# Mutating a nanobody against RlpA

The site posed a problem of mixed chemistry: nonpolar side chains lay beside charged ones, many of them on loops, so a binder had to cover greasy surface without stranding a charge. The target was bacterial RlpA, a probable endolytic peptidoglycan transglycosylase. All structures and binding changes here were computed from modelled interfaces, and none was measured.

Target sequence: MKRQLFYLWAALRWLPLMLVFTPAMEAPLVAHLTQADKPIKVWVGNASWYGPGFQGRKTANGERYDTEALTAAHPTLPFGSIVRIVNRRTGAFEVVRINDRGPYQEGREIDVSHRVARKIGLVKSGVCQVRLELLQLPPHR

Starting nanobody: QVQLQESGGGLVQAGGSLRLSCAASGSLFSSYDTTWYRQAPGKQREWVATMGKNGRTLYASSVEGRFTLSRDNAKNTVYLQMNSLKPEDTAVYYCNLESRGVNYWGQGTQVTVSS

A model of the two together, with the target as the first chain:
Amino acid sequence: MKRQLFYLWAALRWLPLMLVFTPAMEAPLVAHLTQADKPIKVWVGNASWYGPGFQGRKTANGERYDTEALTAAHPTLPFGSIVRIVNRRTGAFEVVRINDRGPYQEGREIDVSHRVARKIGLVKSGVCQVRLELLQLPPHR
Amino acid sequence: QVQLQESGGGLVQAGGSLRLSCAASGSLFSSYDTTWYRQAPGKQREWVATMGKNGRTLYASSVEGRFTLSRDNAKNTVYLQMNSLKPEDTAVYYCNLESRGVNYWGQGTQVTVSS
């Protein structure tokens, strides 16, 4: 049992590390990002996040807010817009889909889900300056 | 029911201007987000600009500084003023109204910019 696990480990050591990666998942994502290298729009604004008590509330596009979804609210962008959100201080980022409206307070550009806020380091501060990169819009009918 | 009519398209030389109109019947523009899209032959439909219900505007980088959205509530019409037109602005332009996931579309108006 231990000798067989050692041989399997040694065989993986002689194979290129690209077999250890899950290339099918990475290859489609890399190809998609390469095809959409140039954002449709890049700008800066302040991001905040949904506070507690919003789970399950209906969003402006008719979905329900889920704290664990990669979604955000924006006052103007079409629903279904795909936006990369980059914390300007740290470079931490996440990609979100617009499914809600707001914020409408002056100086606030986007409200992200709790999961996105955790990823980009926004939970503790409540507000941070971000770079927004509009990557794509959904197909239209 | 909401119905949309685009107008104001045509043929123009590069550097010229056009004003597109989107007139609505059956509801007020102030109840909707209004978006202009465009589609050139063989290309995917491209976002141009959006006016939110509250009048805030946002433009694609390719048109910012050249295109301006405005709204006339008395005529229930949204305008897209297009200045400094380029051949790459050639497309069918579509007006869209959206609220709460419900969308209304016009039939489109052709804009052709000659070099």

Numbering ran sequentially along each chain, with no antibody scheme. Every mutation was in the binder, and each mutant was compared with the baseline, the best design up to that point.

At the start, the binder's framework W47 rested on target I40, L134 and L137, while its Y37 and W105 met target H140. Binder D33, R56 and E64 formed salt bridges with target R101, E109 and K41, respectively.

## T35->V/T50->I/R100->E

The binder received T35->V/T50->I/R100->E, and predicted binding fell sharply. No reliable pose emerged. In CDR2, T50 had rested against target T76, whereas T35 in CDR1 only grazed target P78, and R100 in CDR3 grazed target A60 and N61. The loss of two hydroxyls could not be separated from the charge reversal.

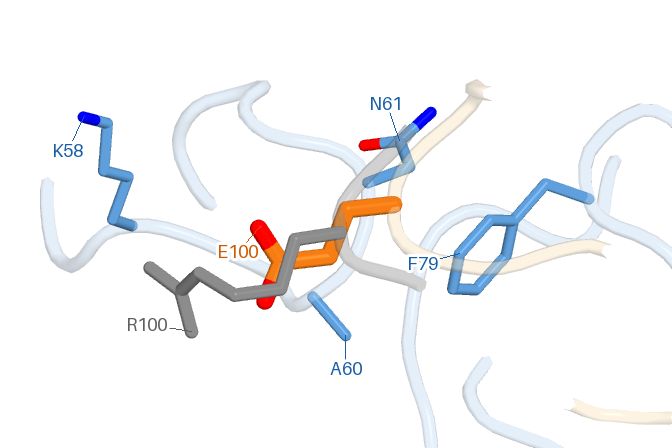
R100->E near target A60, N61 and F79, with the old side chain gray, the new one orange and target residues blue. Each close-up shows one of several predicted models, with close polar atoms joined by dashes; the discussion ignores those that don't recur across predictions.

## N54->D

The N54->D mutant's predicted affinity was lower than the baseline's. N54, in CDR2, had only brushed target Y104, and the mutant could not be placed with confidence. Aspartate keeps the shape and adds a negative charge, but so faint a contact did not explain the loss.

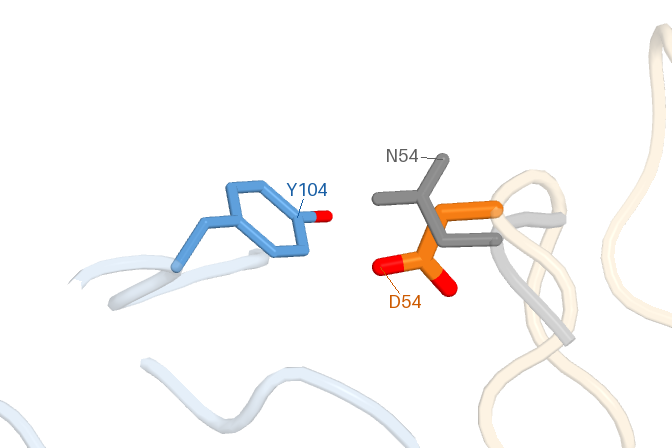
N54->D beside target Y104.

## D33->L/T35->V/K53->M

According to the model, D33->L/T35->V/K53->M increased binding, and this mutant became the baseline. In CDR1, L33 traded aspartate's salt bridge for packing against target T76 and R101, while V35 still skimmed target P78. In CDR2, M53 just reached target Y104, where lysine had held no stable contact.

Elsewhere, binder E98 took over the salt bridge to target R101, binder L58 exchanged target T76 for W43, and binder S61 lost its backbone-to-backbone hydrogen bond with target I40. The gain plausibly came from covering more nonpolar surface while keeping the arginine paired, though no mutation could be credited alone.

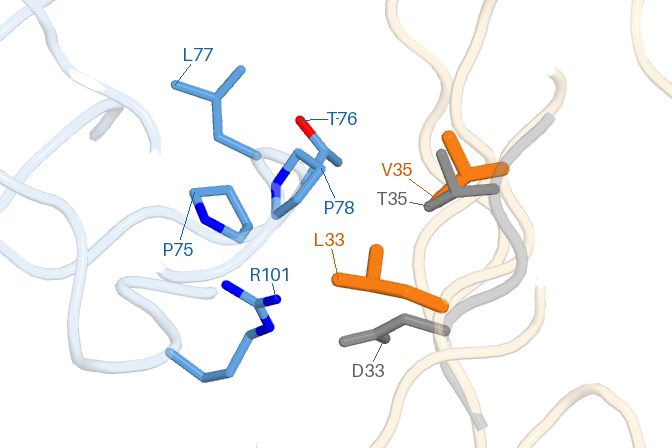
D33->L/T35->V near target T76, P78 and R101.

## L58->M

L58->M was predicted to make essentially no difference to binding, so leucine stayed. Both residues, at this CDR2 position, lay against target K41, W43 and L77. That patch apparently accepted either a branched or a flexible nonpolar chain of similar size.

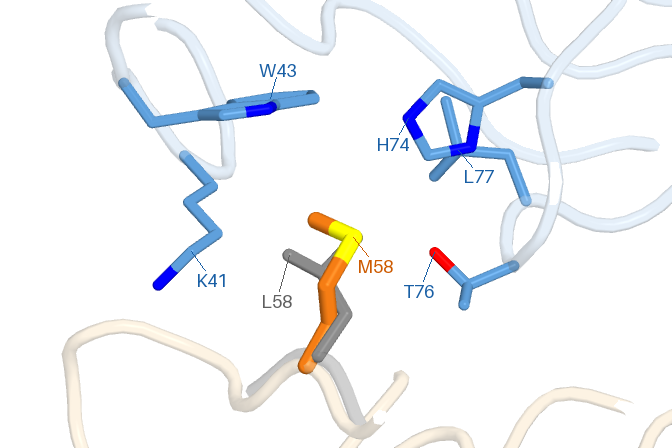
L58->M beside target K41, W43 and L77.

## L33->Y/L58->I/Y59->K

In the model, the L33->Y/L58->I/Y59->K mutant engaged the target far less strongly than the baseline did, and its pose was uncertain. Tyrosine may have been too bulky for L33's place against target T76 and R101. Isoleucine moved the branch point of the chain facing target W43 and L77, and K59 added a positive charge where the binder's backbone had hydrogen-bonded to target K41. Any of these might have contributed.

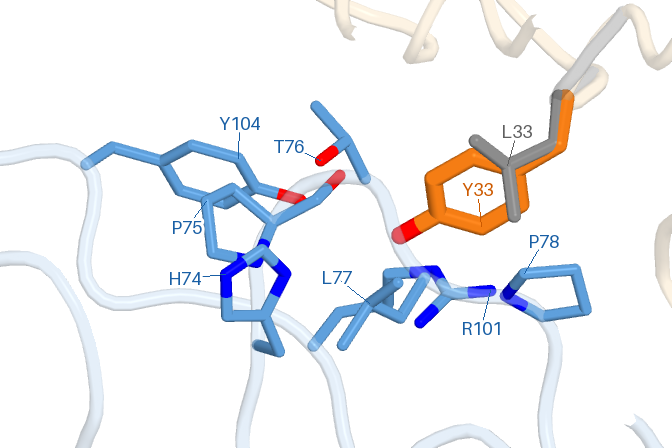
L33->Y near target T76, P78 and R101, overlaid on the baseline pose.

## G52->E/R56->S/N103->L

Following G52->E/R56->S/N103->L, the complex showed greatly impaired predicted binding and no dependable pose. Serine was too short and lacked the charge to reproduce R56's packing on target P75 and salt bridge with target E109. Glutamate added bulk and charge where G52 had passed close to target P75 and T76. N103, in CDR3, had only grazed target H140, making the CDR2 changes the likelier causes.

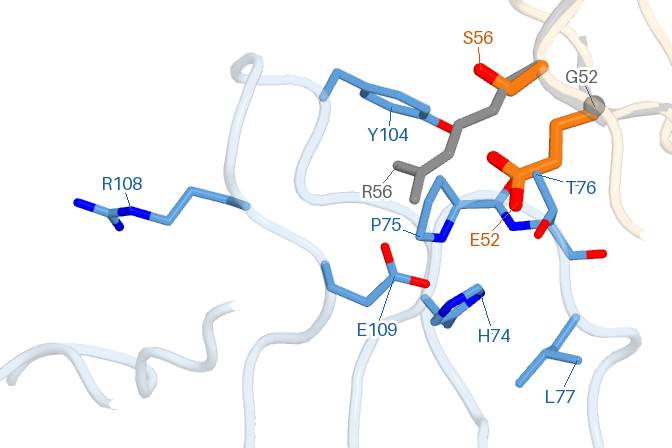
R56->S/G52->E near target P75, T76 and E109, overlaid on the baseline pose.

## L33->R/R56->E/L58->K

The binder was changed by L33->R/R56->E/L58->K, with a severe predicted loss of binding. No trustworthy pose was found, but the baseline contacts suggested repulsion at each position: R33 would have faced target R101, E56 target E109, and K58 target K41. Both leucines' nonpolar packing was also put at risk.

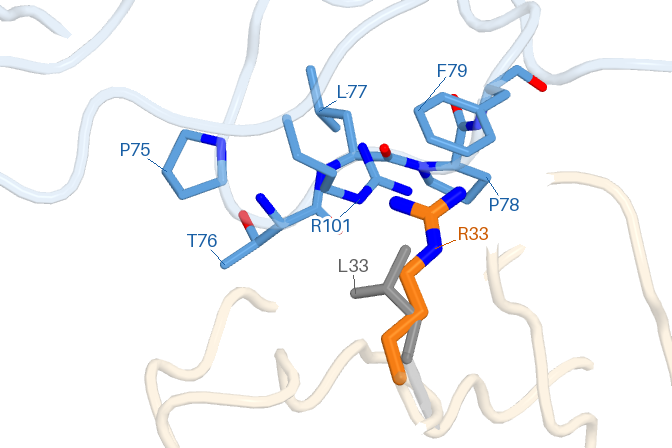
L33->R near target T76 and R101, overlaid on the baseline pose.

## L33->W/T50->N/N103->M

The computed affinity of L33->W/T50->N/N103->M was far below the baseline's, and its placement was unresolved. L33 and T50 had both leaned on target T76, so a large indole and a more polar amide may have spoiled that shared fit. Methionine replaced a residue only marginally in contact with target H140.

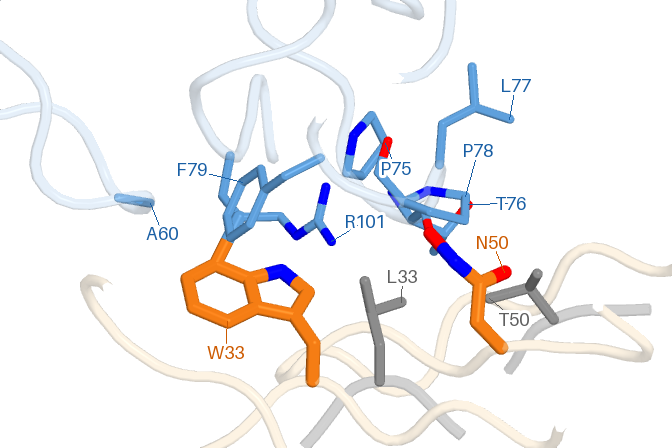
L33->W/T50->N around target T76, P78 and R101.

## R56->K

The structural model indicated that R56->K increased binding, and lysine entered the baseline. It preserved arginine's salt bridge with target E109 and its packing on target P75, and also settled against target T76. The slimmer side chain seemingly fitted this loop more closely in this background without giving up the charge.

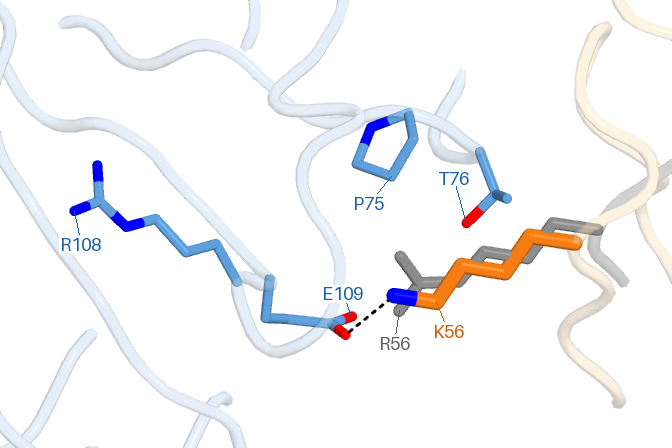
R56->K among target P75, T76, R108 and E109.

## G101->I

G101->I was predicted to impair binding heavily. The binder's G101, in CDR3, had lightly touched target F79. Isoleucine made no lasting contact, although binder R100 now packed against target N61. The contacts explained little; glycine may have allowed a loop conformation that a side chain disfavored.

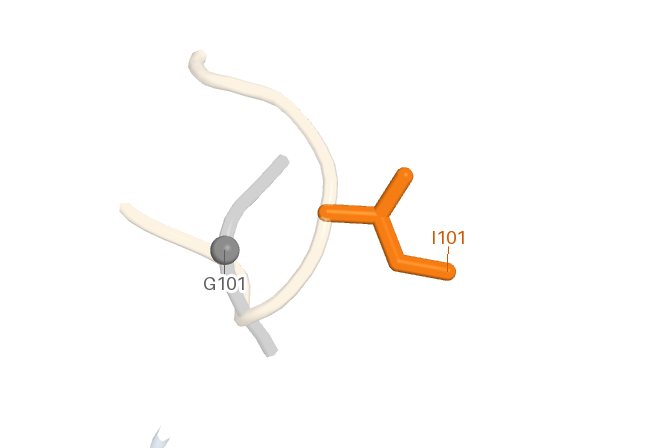
G101->I, with the old binder overlaid on the new pose and no target residue near enough to draw.

## T50->D/M53->A/T57->I

The T50->D/M53->A/T57->I mutant was modelled as engaging the target far more weakly than the baseline, with no credible pose. Aspartate put a charge where T50 had packed on target T76, and alanine removed most of the chain that by then rested on target Y104. T57 had only skimmed target T76. Lost CDR2 packing was a plausible cause.

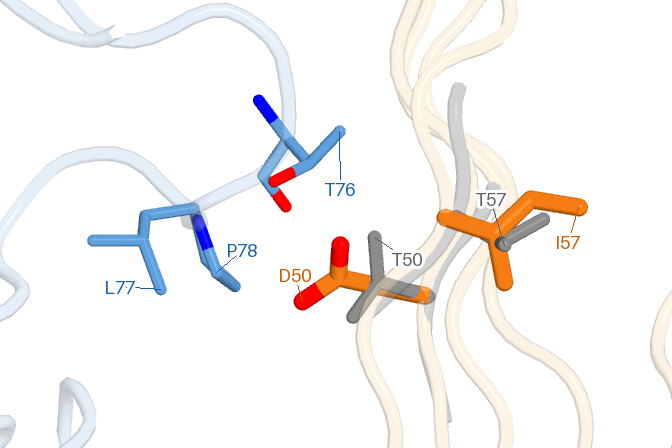
T50->D/T57->I near target T76, L77 and P78, overlaid on the baseline pose.

## N54->D/K56->R/Y59->F

Following N54->D/K56->R/Y59->F, the complex showed improved predicted binding, and all three were carried forward. D54 lay on target Y104, as asparagine had in the baseline. R56 kept target P75 but gave up lysine's contacts with target T76 and E109, instead hydrogen-bonding to the backbone of target R108. F59 retained its backbone hydrogen bond to target K41, which needed no tyrosine hydroxyl. At target H140, binder Y37 regained a hydrogen bond and binder R45 lost its packing.

Taken singly in earlier backgrounds, D54 had fared worse than asparagine, and R56 worse than lysine. Their effects may have depended on context, or F59 may have outweighed them.

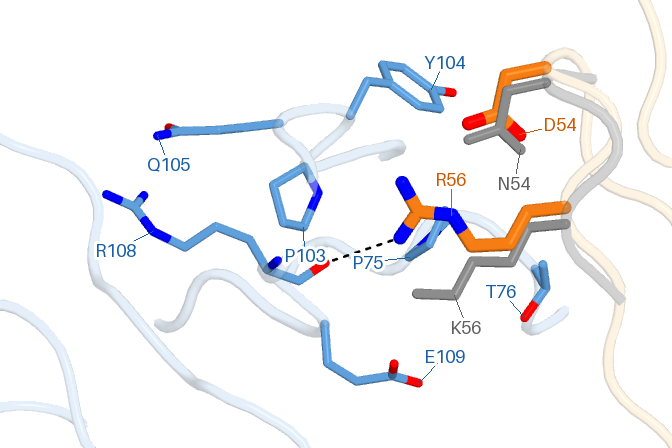
K56->R/N54->D near target P75, Y104, R108 and E109.

## F59->D/G101->S/N103->K

With F59->D/G101->S/N103->K, predicted binding dropped steeply. D59 kept the backbone hydrogen bond to target K41 and added a salt bridge to it. In CDR3, S101 lost glycine's light contacts with target N61 and F79, and K103 grazed target P139 instead of H140. Binder R45 returned to target H140, while binder Y37 lost its hydrogen bond there. The new ion pair evidently did not compensate, and replacing the glycine was again a suspect.

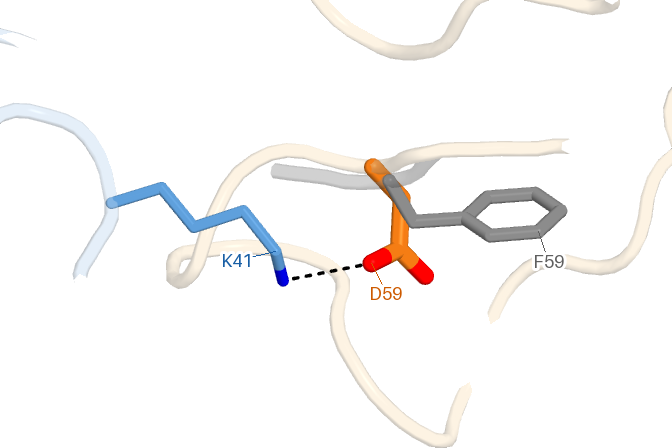
F59->D beside target K41.

## E98->Y

E98->Y left the computed affinity far lower than the baseline's, and no pose could be assigned with confidence. This CDR3 glutamate had packed on target P78 and F79, hydrogen-bonded to the F79 backbone and paired with target R101. A bulky, neutral ring could not supply that salt bridge, and probably disturbed the rest of the fit.

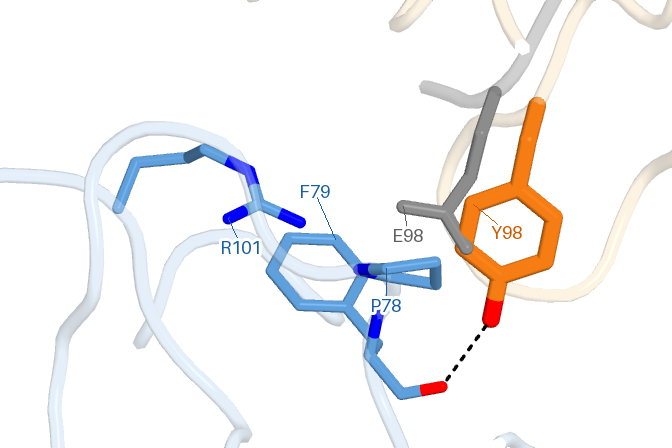
E98->Y near target P78, F79 and R101.

## T50->L/F59->W/G101->N

According to the model, T50->L/F59->W/G101->N decreased binding, and the nanobody docked differently. L50 met target V127 instead of T76, W59 lost the bond to target K41 and found no stable partner, and N101 lay on target F54 rather than near N61 and F79. Larger side chains may have disfavored the original pose, and the new contacts did not make up for it.

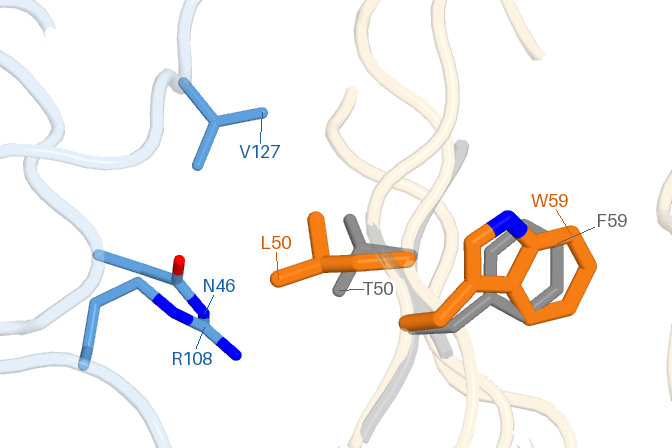
T50->L/F59->W with target N46, R108 and V127, the old binder overlaid on the new pose.

## M53->F

M53->F was expected to weaken binding greatly. Methionine in this baseline packed against target R101, and phenylalanine did too, so the contacts did not account for the loss. A rigid ring may have adapted less well than a flexible chain.

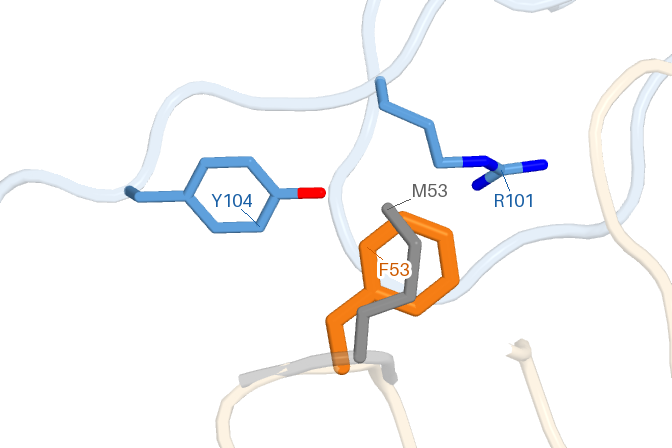
M53->F near target R101 and Y104.

## The resulting design and what the target favored

The best design carried D33->L/T35->V/K53->M/N54->D/Y59->F, with arginine restored at position 56. Its interface was modelled with confidence, and its predicted binding was far better than the starting nanobody's.

Final sequence: QVQLQESGGGLVQAGGSLRLSCAASGSLFSSYLTVWYRQAPGKQREWVATMGMDGRTLFASSVEGRFTLSRDNAKNTVYLQMNSLKPEDTAVYYCNLESRGVNYWGQGTQVTVSS

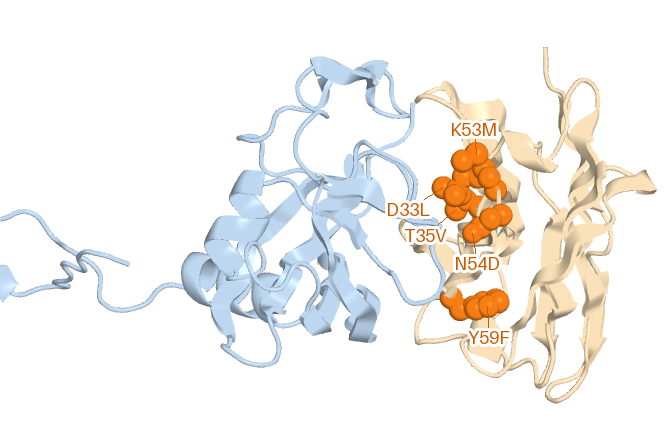
The whole final complex, with the target pale blue, the binder pale orange and side chains differing from the start as orange spheres.

The predictions favored an acidic residue at binder position 98 to pair with target R101, alongside medium-sized nonpolar chains: L33 over target T76, P78 and R101, and flexible M53 against the same arginine. They favored a compact threonine at 50, lysine or arginine at 56 near target P75, and leucine or methionine at 58 over target W43 and L77. Position 59 bonded to target K41 through its backbone, with phenylalanine in the best design, while the value of D54 against target Y104 remained unsettled.

The framework contacts were never mutated but formed much of the modelled interface: binder W47 on target I40, L134 and L137, binder E64 with target K41, and binder Y37 and W105 on target H140.

Single mutations argued most directly against aromatic rings at binder positions 53 and 98, and against isoleucine in place of binder G101. Combined mutations suggested, less firmly, avoiding any replacement of that glycine or T50, bulky residues at 33, and like charges facing target K41, R101 or E109.